Q: A phenylalanine sits among the leucines of one strand of the target. What protein is this, and what faces it?

A: The target is a GIN domain-containing protein from Acinetobacter junii, possibly just one domain of it, and the binder is a nanobody. Every structure and outcome here is a computed view of the interface, with nothing measured in a lab.

Q: Then these are the starting sequences.

Target: GYYLSMILFCMLAAGNINLSGRIKNVDAKLSGTGTINLKNLICDIATLKLSGVGTIKSHVIESVTAKVSGVGDIKIYGNPIERNVSKSGLGKIKFK

Nanobody: QVQLVESGGGLVQPGGSLRLSCVDSRSLTSYPQTNWYRQAPGKERELVAALLSFGGKLYADSVKGRFTISRDNAKNTVYLQMRDLKPEDTAVYYCNLLRRREPPDSPWGQGTQVTVSS

The predicted pose of the binder on its target:
């Protein structure tokens, strides 16, 4: 399909996101408090940013870019081939 | 963008149906993503459905098979069709729009109340 039509954006200031399915690209940012749970949403490419407090879970099979500057964890499932990670706080980026 | 207007809520019996509408006074069809969220008393706001560019649709597990998100380009309106409603669907429902990697373009509206009485 067309790449732009297959991008999910998750911008969470407060609350919860819990989605499942299959998509090509994910762009997820948790800037407040809550959970972005995309463990059951299989994607090829993900960009994940946690600057708030909480957890981001994502199932990524090709390439992930992940950054933690807040408090909490980014958990990455799917054993992606390409991994670009950075952290500047107390949070962790974990591959499951 | 001035304000999103949610409508279509109401009081309905379990098993009933409602169709919610999200209208922007300018244009909804130029946004890559439109979302429906809900918030019940004492609970956090949760994403219910997302409509992606060119028609992709994603749903929370709690509403899959019962809710359908869609868009009418001629009316500049995004709908959330709710069927087989349950008491746990009682909440205020909100829509918002996302441009690419930016926060939602509009503040949260007042929402539309859905009450499923048993």
């Amino acid at each position: 399909g067309y790449y732009l039509s297959m991008i999910l954006f998750c911008m969470l200031a407060a609350g919860n996101i819990n989605l499942s399915g299959r998509i090509k690209n994910v762009d997820a940012k948790l800037s407040g408090t809550g959970t972005i749970n995309l463990k059951n949403l299989i994607c090829d490419i993900a960009t994940l940013k946690l600057s708030g407090v909480g957890t981001i879970k994502s199932h990524v099979i090709e390439s992930v870019t992940a950054k933690v500057s807040g408090v909490g964890d980014i958990k990455i499932y799917g054993n992606p081939i390409e991994r670009n990670v950075s952290k500047s706080g107390l949070g962790k980026i974990k591959f499951k | 963008q001035v304000q999103l207007v949610e409508s279509g809520g109401g009081l309905v019996q379990p098993g009933g149906s409602l169709r919610l509408s999200c209208v922007d006074s300018r244009s909804l069809t130029s946004y890559p993503q439109t979302n429906w969220y809900r918030q019940a008393p004492g609970k956090e706001r949760e994403l219910v459905a997302a409509l992606l560019s060119f028609g992709g649709k994603l749903y929370a597990d709690s509403v899959k098979g019962r809710f359908t998100i869609s868009r009418d380009n001629a009316k500049n309106t995004v709908y959330l069709q709710m069927r087989d409603l349950k008491p746990e669907d009682t909440a205020v429902y909100y829509c918002n729009l996302l441009r690419r990697r930016e926060p939602p373009d509009s503040p949260w509206g007042q929402g539309t109340q859905v009450t499923v009485s048993s």

How do they meet?

A: Numbering runs sequentially along each chain, without an antibody scheme. The nanobody's CDR1 and CDR3 flank that phenylalanine, target F9, while CDR2 lies against target L8, L19 and L41. Framework residues R45 and L47 form backbone hydrogen bonds with target N16. Each step edits the nanobody, starting from the best design so far.

Q: Step 1 is Q33M with Y59F. In CDR1, Q33 packs on target F9 and hydrogen-bonds to its backbone; in CDR2, Y59 grazes target L19 and S20. Would this variant be expected to bind better or worse?

A: Far worse, with no reliable pose predicted. Methionine cannot replace the glutamine's hydrogen bond, a plausible cause, although Y59 also loses its hydroxyl.

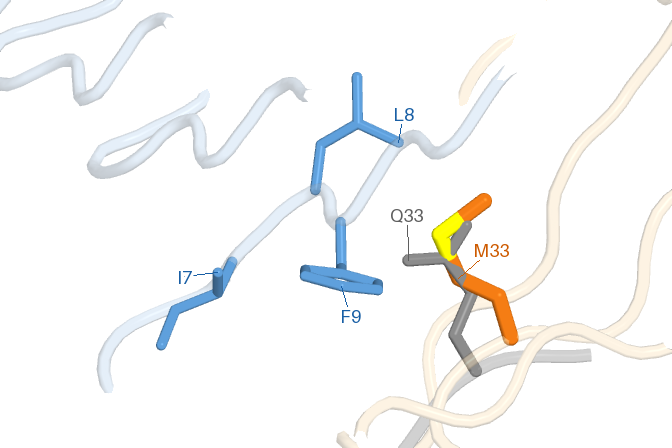
Q33M near target I7, L8 and F9, with the old side chain gray, the new one orange and target residues blue. In every panel, a dashed line is a polar contact in that particular model; the discussion ignores those that don't recur across predictions.

Q: Step 2 pairs S53T with R100Y. S53 in CDR2 has no steady contact, and R100 in CDR3 rests on target F9. Does predicted binding survive intact?

A: Yes, about unchanged, so the starting design stays. Y100 touches target I7 as well as F9, and T53 remains out of contact. The extra packing apparently adds little.

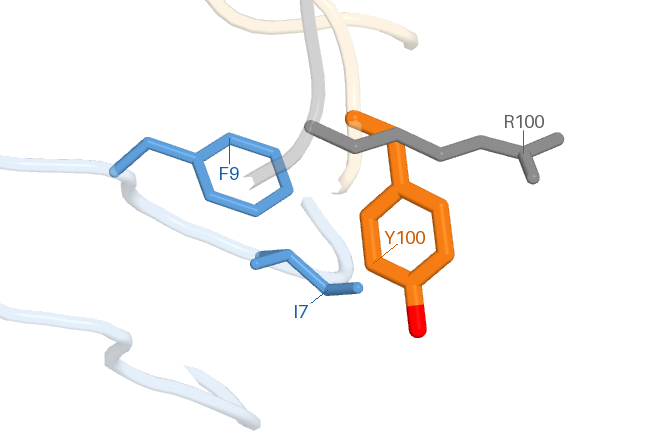
R100Y beside target I7 and F9.

Q: Step 3 makes L52N and L58Y in CDR2. Both leucines pack on target L8, and L58 also reaches target L19 and L41. Is the prediction stronger, weaker or no change?

A: Much weaker, and the model cannot place the binder confidently. Leucines suit this greasy patch; asparagine may be too polar and tyrosine too large, but their effects cannot be separated.

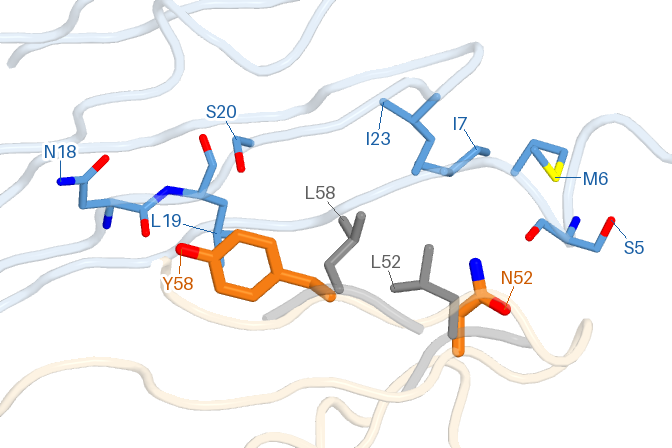
L58Y and L52N overlaid on the earlier pose, with target residues including I7, L19 and I23.

Q: Step 4 is L52Y with R101N. L52 sits on target L8, and R101 in CDR3 forms a salt bridge with target D27. Is the effect on computed affinity positive, negative or null?

A: Strongly negative, with no dependable pose. A tyrosine may not fit where leucine does, and asparagine gives up the charge pair. Either could matter.

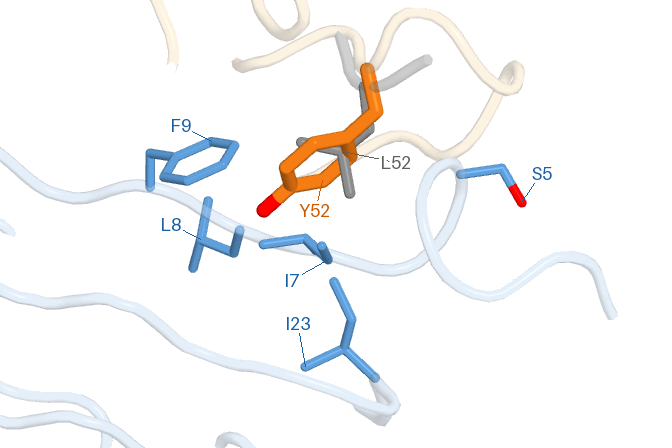
L52Y overlaid on the earlier pose, near target I7, L8 and F9.

Q: Step 5 brings R100E and R101K, replacing the arginines that meet target F9 and D27. Is that a predicted upgrade?

A: More of a sidegrade, and it is not kept. E100 only brushes target M11 and K29, and K101 has no steady partner. Both arginine contacts seem dispensable here, which casts suspicion on L52Y in the previous step.

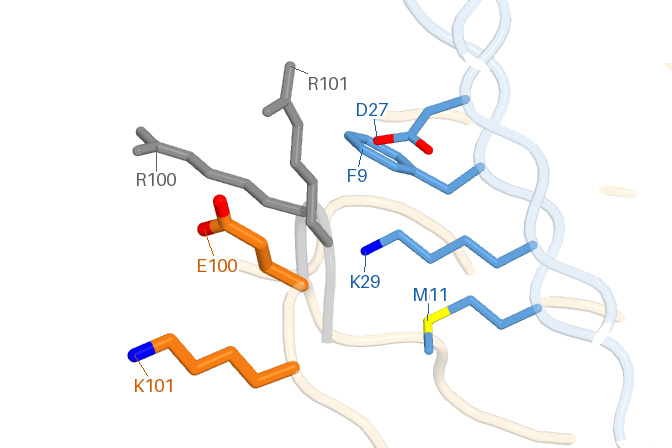
R100E and R101K with target F9, M11, D27 and K29.

Q: Step 6 combines L58W and R101H. L58 lies against the three target leucines, and R101 pairs with target D27. What does this do to modelled binding?

A: It weakens it greatly, leaving no trustworthy pose. Since the salt bridge looks expendable, the likelier problem is tryptophan's bulk in a space that suits leucine.

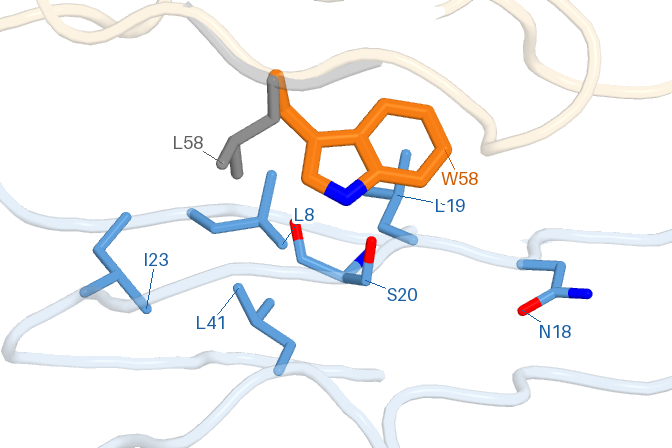
L58W overlaid on the earlier pose, near target L8, L19 and L41.

Q: Step 7 is F54D with D105L. F54 in CDR2 just brushes target S5, and D105 in CDR3 holds no steady contact. Should binding be better or worse?

A: Better, by prediction, making this the best design so far. D54 hydrogen-bonds to target Y3 and the M6 backbone, and packs on target Y3 and S5. A short polar side chain seems to suit this stretch. L105 has no steady contact, though its share is not isolated.

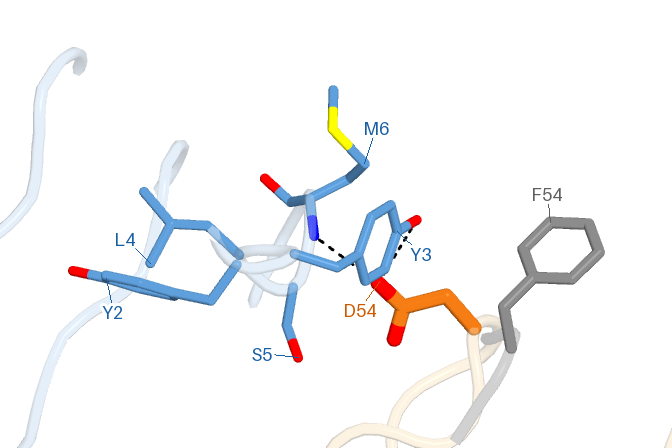
F54D beside target Y2 through M6.

Q: With those two carried forward, step 8 adds P32D and L58A. P32 in CDR1 packs on target F9, and L58 on the target's leucine patch. Does modelled binding hold up?

A: No, it weakens. D32 touches target L4 instead of F9, and A58 reaches only target L19. Binder L52 and Y59 gain contacts, but the framework loses its hydrogen bonds to target N16. Removing hydrophobic packing at both places may let the binder shift.

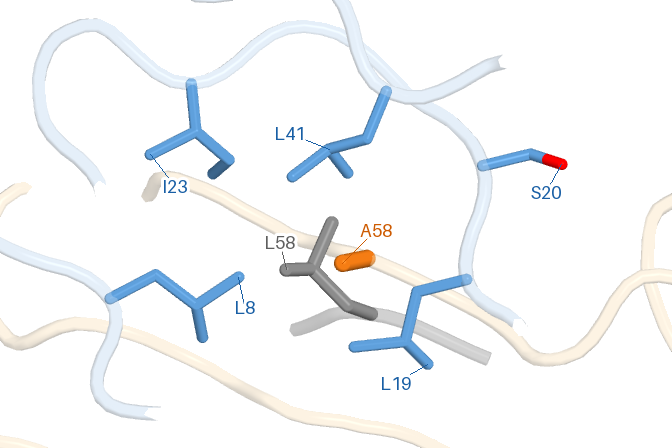
L58A with target residues including L8, L19 and L41.

Q: Step 9 is D54R with R100A. D54 bonds to target Y3 and M6, while R100 leans on target F9. Which bin does the prediction fall in: stronger, weaker or no change?

A: Weaker. A100 still touches target F9, but R54 merely packs on target M6, without either hydrogen bond. As position 100 has tolerated other replacements, losing the aspartate is the more probable cause.

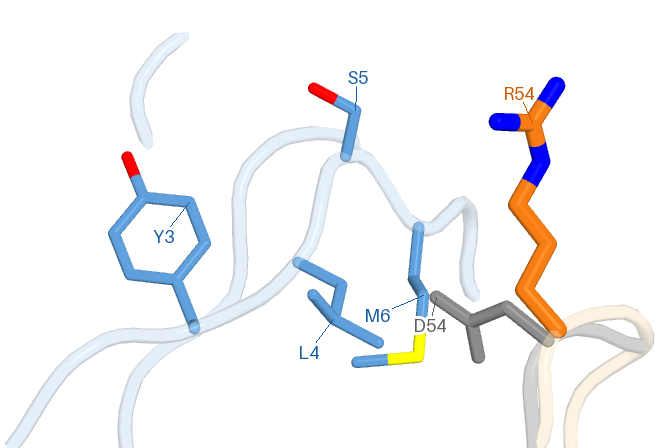
D54R beside target Y3, L4, S5 and M6.

Q: Step 10 makes Q33D and D54S. The old residues hydrogen-bond to the target backbone at F9 and M6 respectively, and D54 also holds target Y3. Is the expected effect positive, negative or null?

A: Sharply negative, and no pose is convincing. Both replacements are polar but shorter, so they may fall short of their partners. The loss cannot be assigned to one.

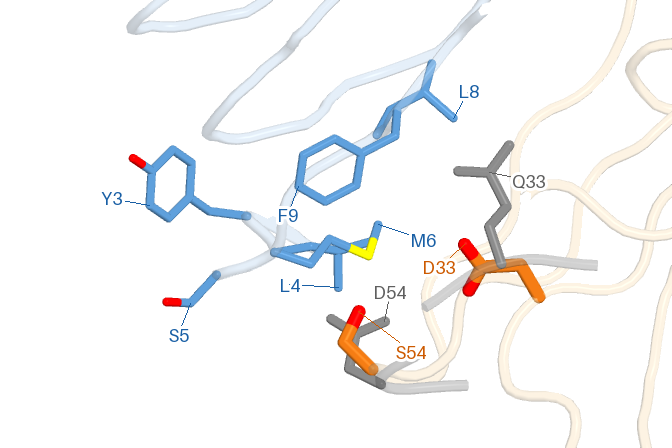
D54S and Q33D with target residues including Y3, M6 and F9.

Q: Step 11 pairs Q33E with L98W. Q33 grips target F9, and L98 in CDR3 packs on target F9 and M11. Does the model see an upgrade?

A: No, a downgrade. E33 and W98 keep the same contacts, while binder E44 and P104 gain packing on target G15 and M11 respectively. The contacts do not explain the drop; added charge or bulk beside F9 could be responsible.

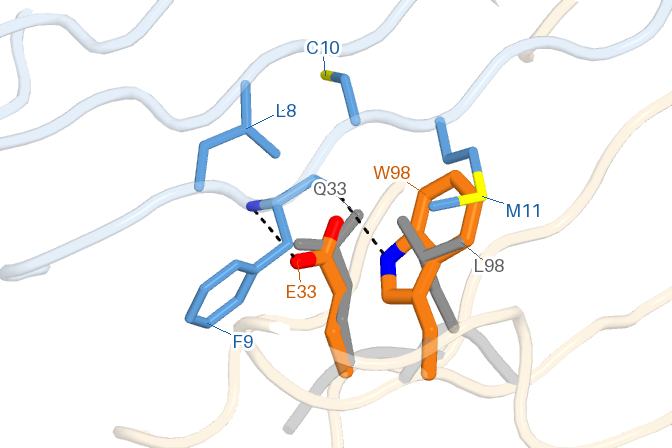
L98W and Q33E beside target L8, F9, C10 and M11.

Q: Step 12 is Q33M with R101E. Q33 has its bond to the target F9 backbone, whereas R101 has no steady contact in the current design. What happens to predicted binding?

A: It falls steeply, with no secure pose. Q33M now appears with two different companions and the same result, suggesting that the glutamine's hydrogen bond matters. A glutamate near target D27 could also be unwelcome.

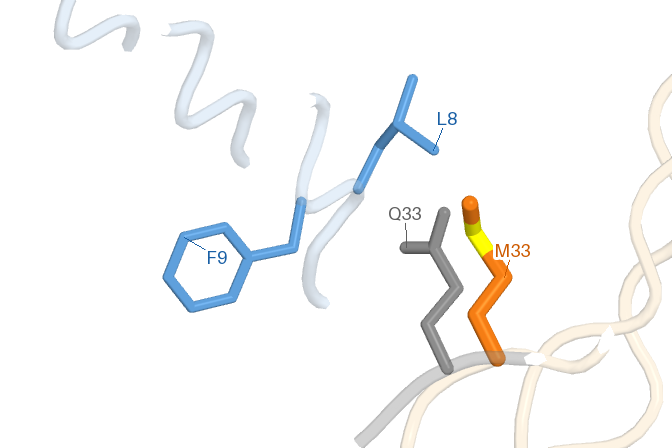
Q33M next to target L8 and F9.

Q: Step 13 brings P32L and Y59N. P32 rests on target F9, and Y59 lightly touches target N18, L19 and S20. Is binding expected to be better or worse?

A: Better, and both edits carry forward. L32 packs on target F9, perhaps more comfortably than proline, while N59 only skims target L19. Binder D61 gains a backbone bond with target N18, and binder P104 packs on target M11. Binder L58 loses target L41, and binder K64 a bond to target S20. Neither edit can take sole credit.

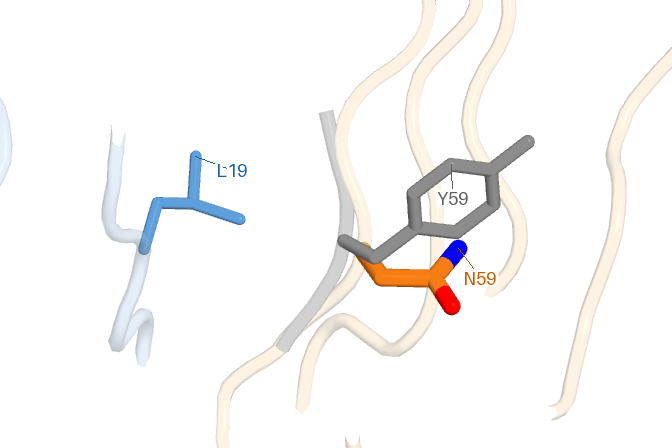
Y59N near target L19.

Q: Step 14 is N59L with L105S. N59 skims target L19, and L105 now packs on target M11. Does computed binding come through intact?

A: Yes, and it improves, so this becomes the best design so far. L59 still hardly touches the target, and S105 has no steady contact. Framework Y37 now packs on target L12, and binder L58 and K64 recover their lost contacts. Binder D54 lets go of target Y3, and binder D61 of target N18. The benefit looks indirect, possibly a small reseating.

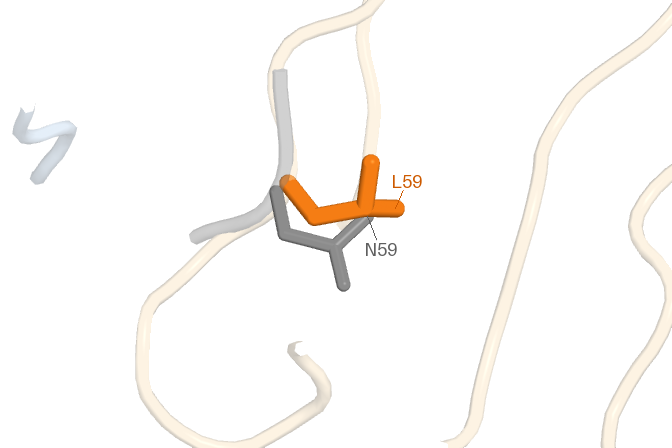
N59L, with no target residue close enough to be drawn.

Q: Step 15 makes L59I and P104M. L59 grazes target L19, and P104 in CDR3 grazes target M11 and A13. Is this predicted to be stronger, weaker or unchanged?

A: Weaker. I59 stays marginal and M104 packs on target M11. However, binder Y37 loses target L12, and binder R101 loses target F9 and its restored salt bridge to target D27. Proline's rigidity may be shaping the loop.

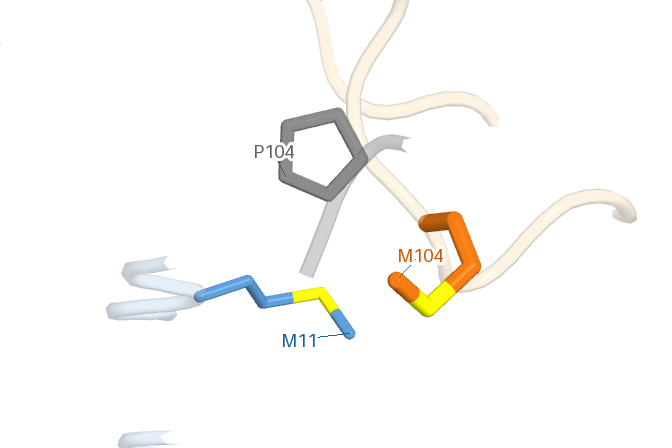
P104M beside target M11.

Q: Step 16 pairs L32Y with Q33S. Both old residues pack on target F9, and Q33 bonds to its backbone. Is the modelled effect positive, negative or null?

A: Heavily negative, with no confident placement. Serine is probably too short to stand in for glutamine, and tyrosine may crowd the target's ring.

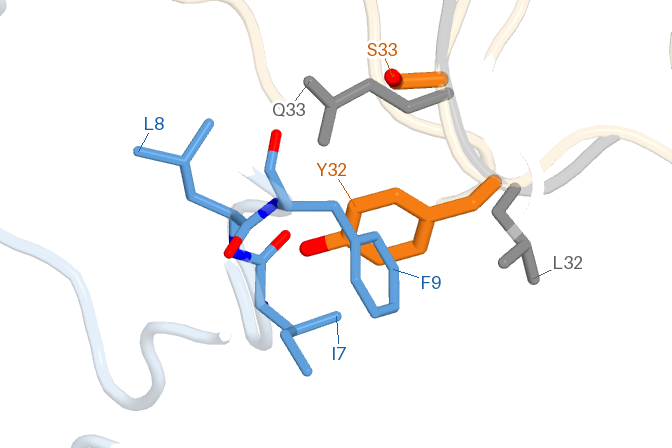
L32Y and Q33S overlaid on the earlier pose, near target I7, L8 and F9.

Q: Step 17 is P103K with P104E in CDR3. P103 nestles against target M11, L12, A13, K29 and S31, while P104 brushes target M11 and A13. Is it an upgrade in the predictions?

A: No, a downgrade. K103 barely reaches target M11 and D27, and E104 only skims M11. Binder Y37 and R101 lose the same contacts as in step 15. Both steps replace P104, which supports a role in loop shape, and here the broad packing of P103 goes too.

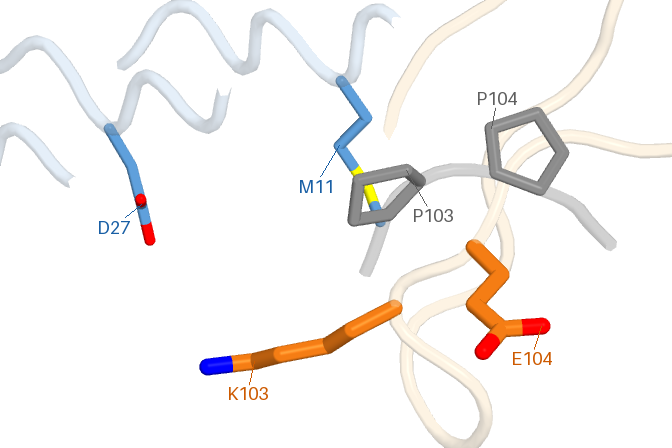
P103K and P104E near target M11 and D27, with the old binder overlaid on the new pose.

Q: Which design is best overall?

A: The one from step 14, carrying P32L, F54D, Y59L and D105S. Its interface is confidently modelled, and its predicted binding is far better than the start's.

Its sequence is: QVQLVESGGGLVQPGGSLRLSCVDSRSLTSYLQTNWYRQAPGKERELVAALLSDGGKLLADSVKGRFTISRDNAKNTVYLQMRDLKPEDTAVYYCNLLRRREPPSSPWGQGTQVTVSS

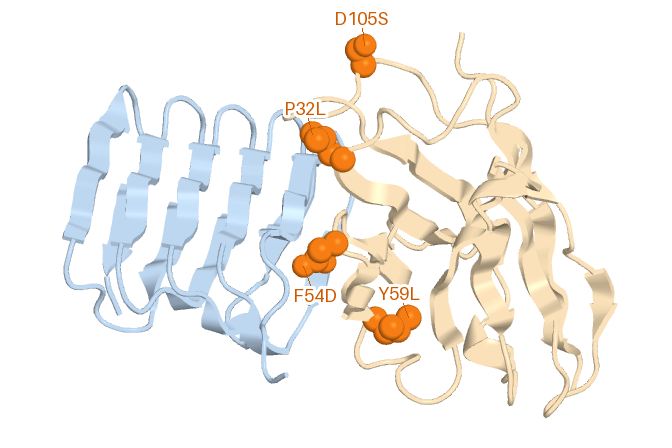
The final complex, with the target pale blue, the binder pale orange and side chains that differ from the start as orange spheres.

Q: What does this target want from a binder?

A: The predictions favor binder L32, Q33 and L98 around target F9, with the glutamine bonding to its backbone. They favor leucines at binder 52 and 58 against the target's leucine patch, and an aspartate at 54 for the target M6 backbone. The framework adds backbone bonds from R45 and L47 to target N16, packing of Y37 on target L12, and bonds from D61 and K64 to target S20.

In CDR3, they favor prolines at 103 and 104, the first packed broadly around target M11 to A13. Binder R101 and E102 form salt bridges with target D27 and K29, though the former seems dispensable in the starting design. Binder position 100 looks tolerant, and 59 and 105 contribute little direct contact.

Because edits come in pairs, individual blame is inferred. Still, the predictions argue against replacing Q33, D54 or the two prolines, and against aromatic, polar or very small substitutes for the leucines at 52 and 58.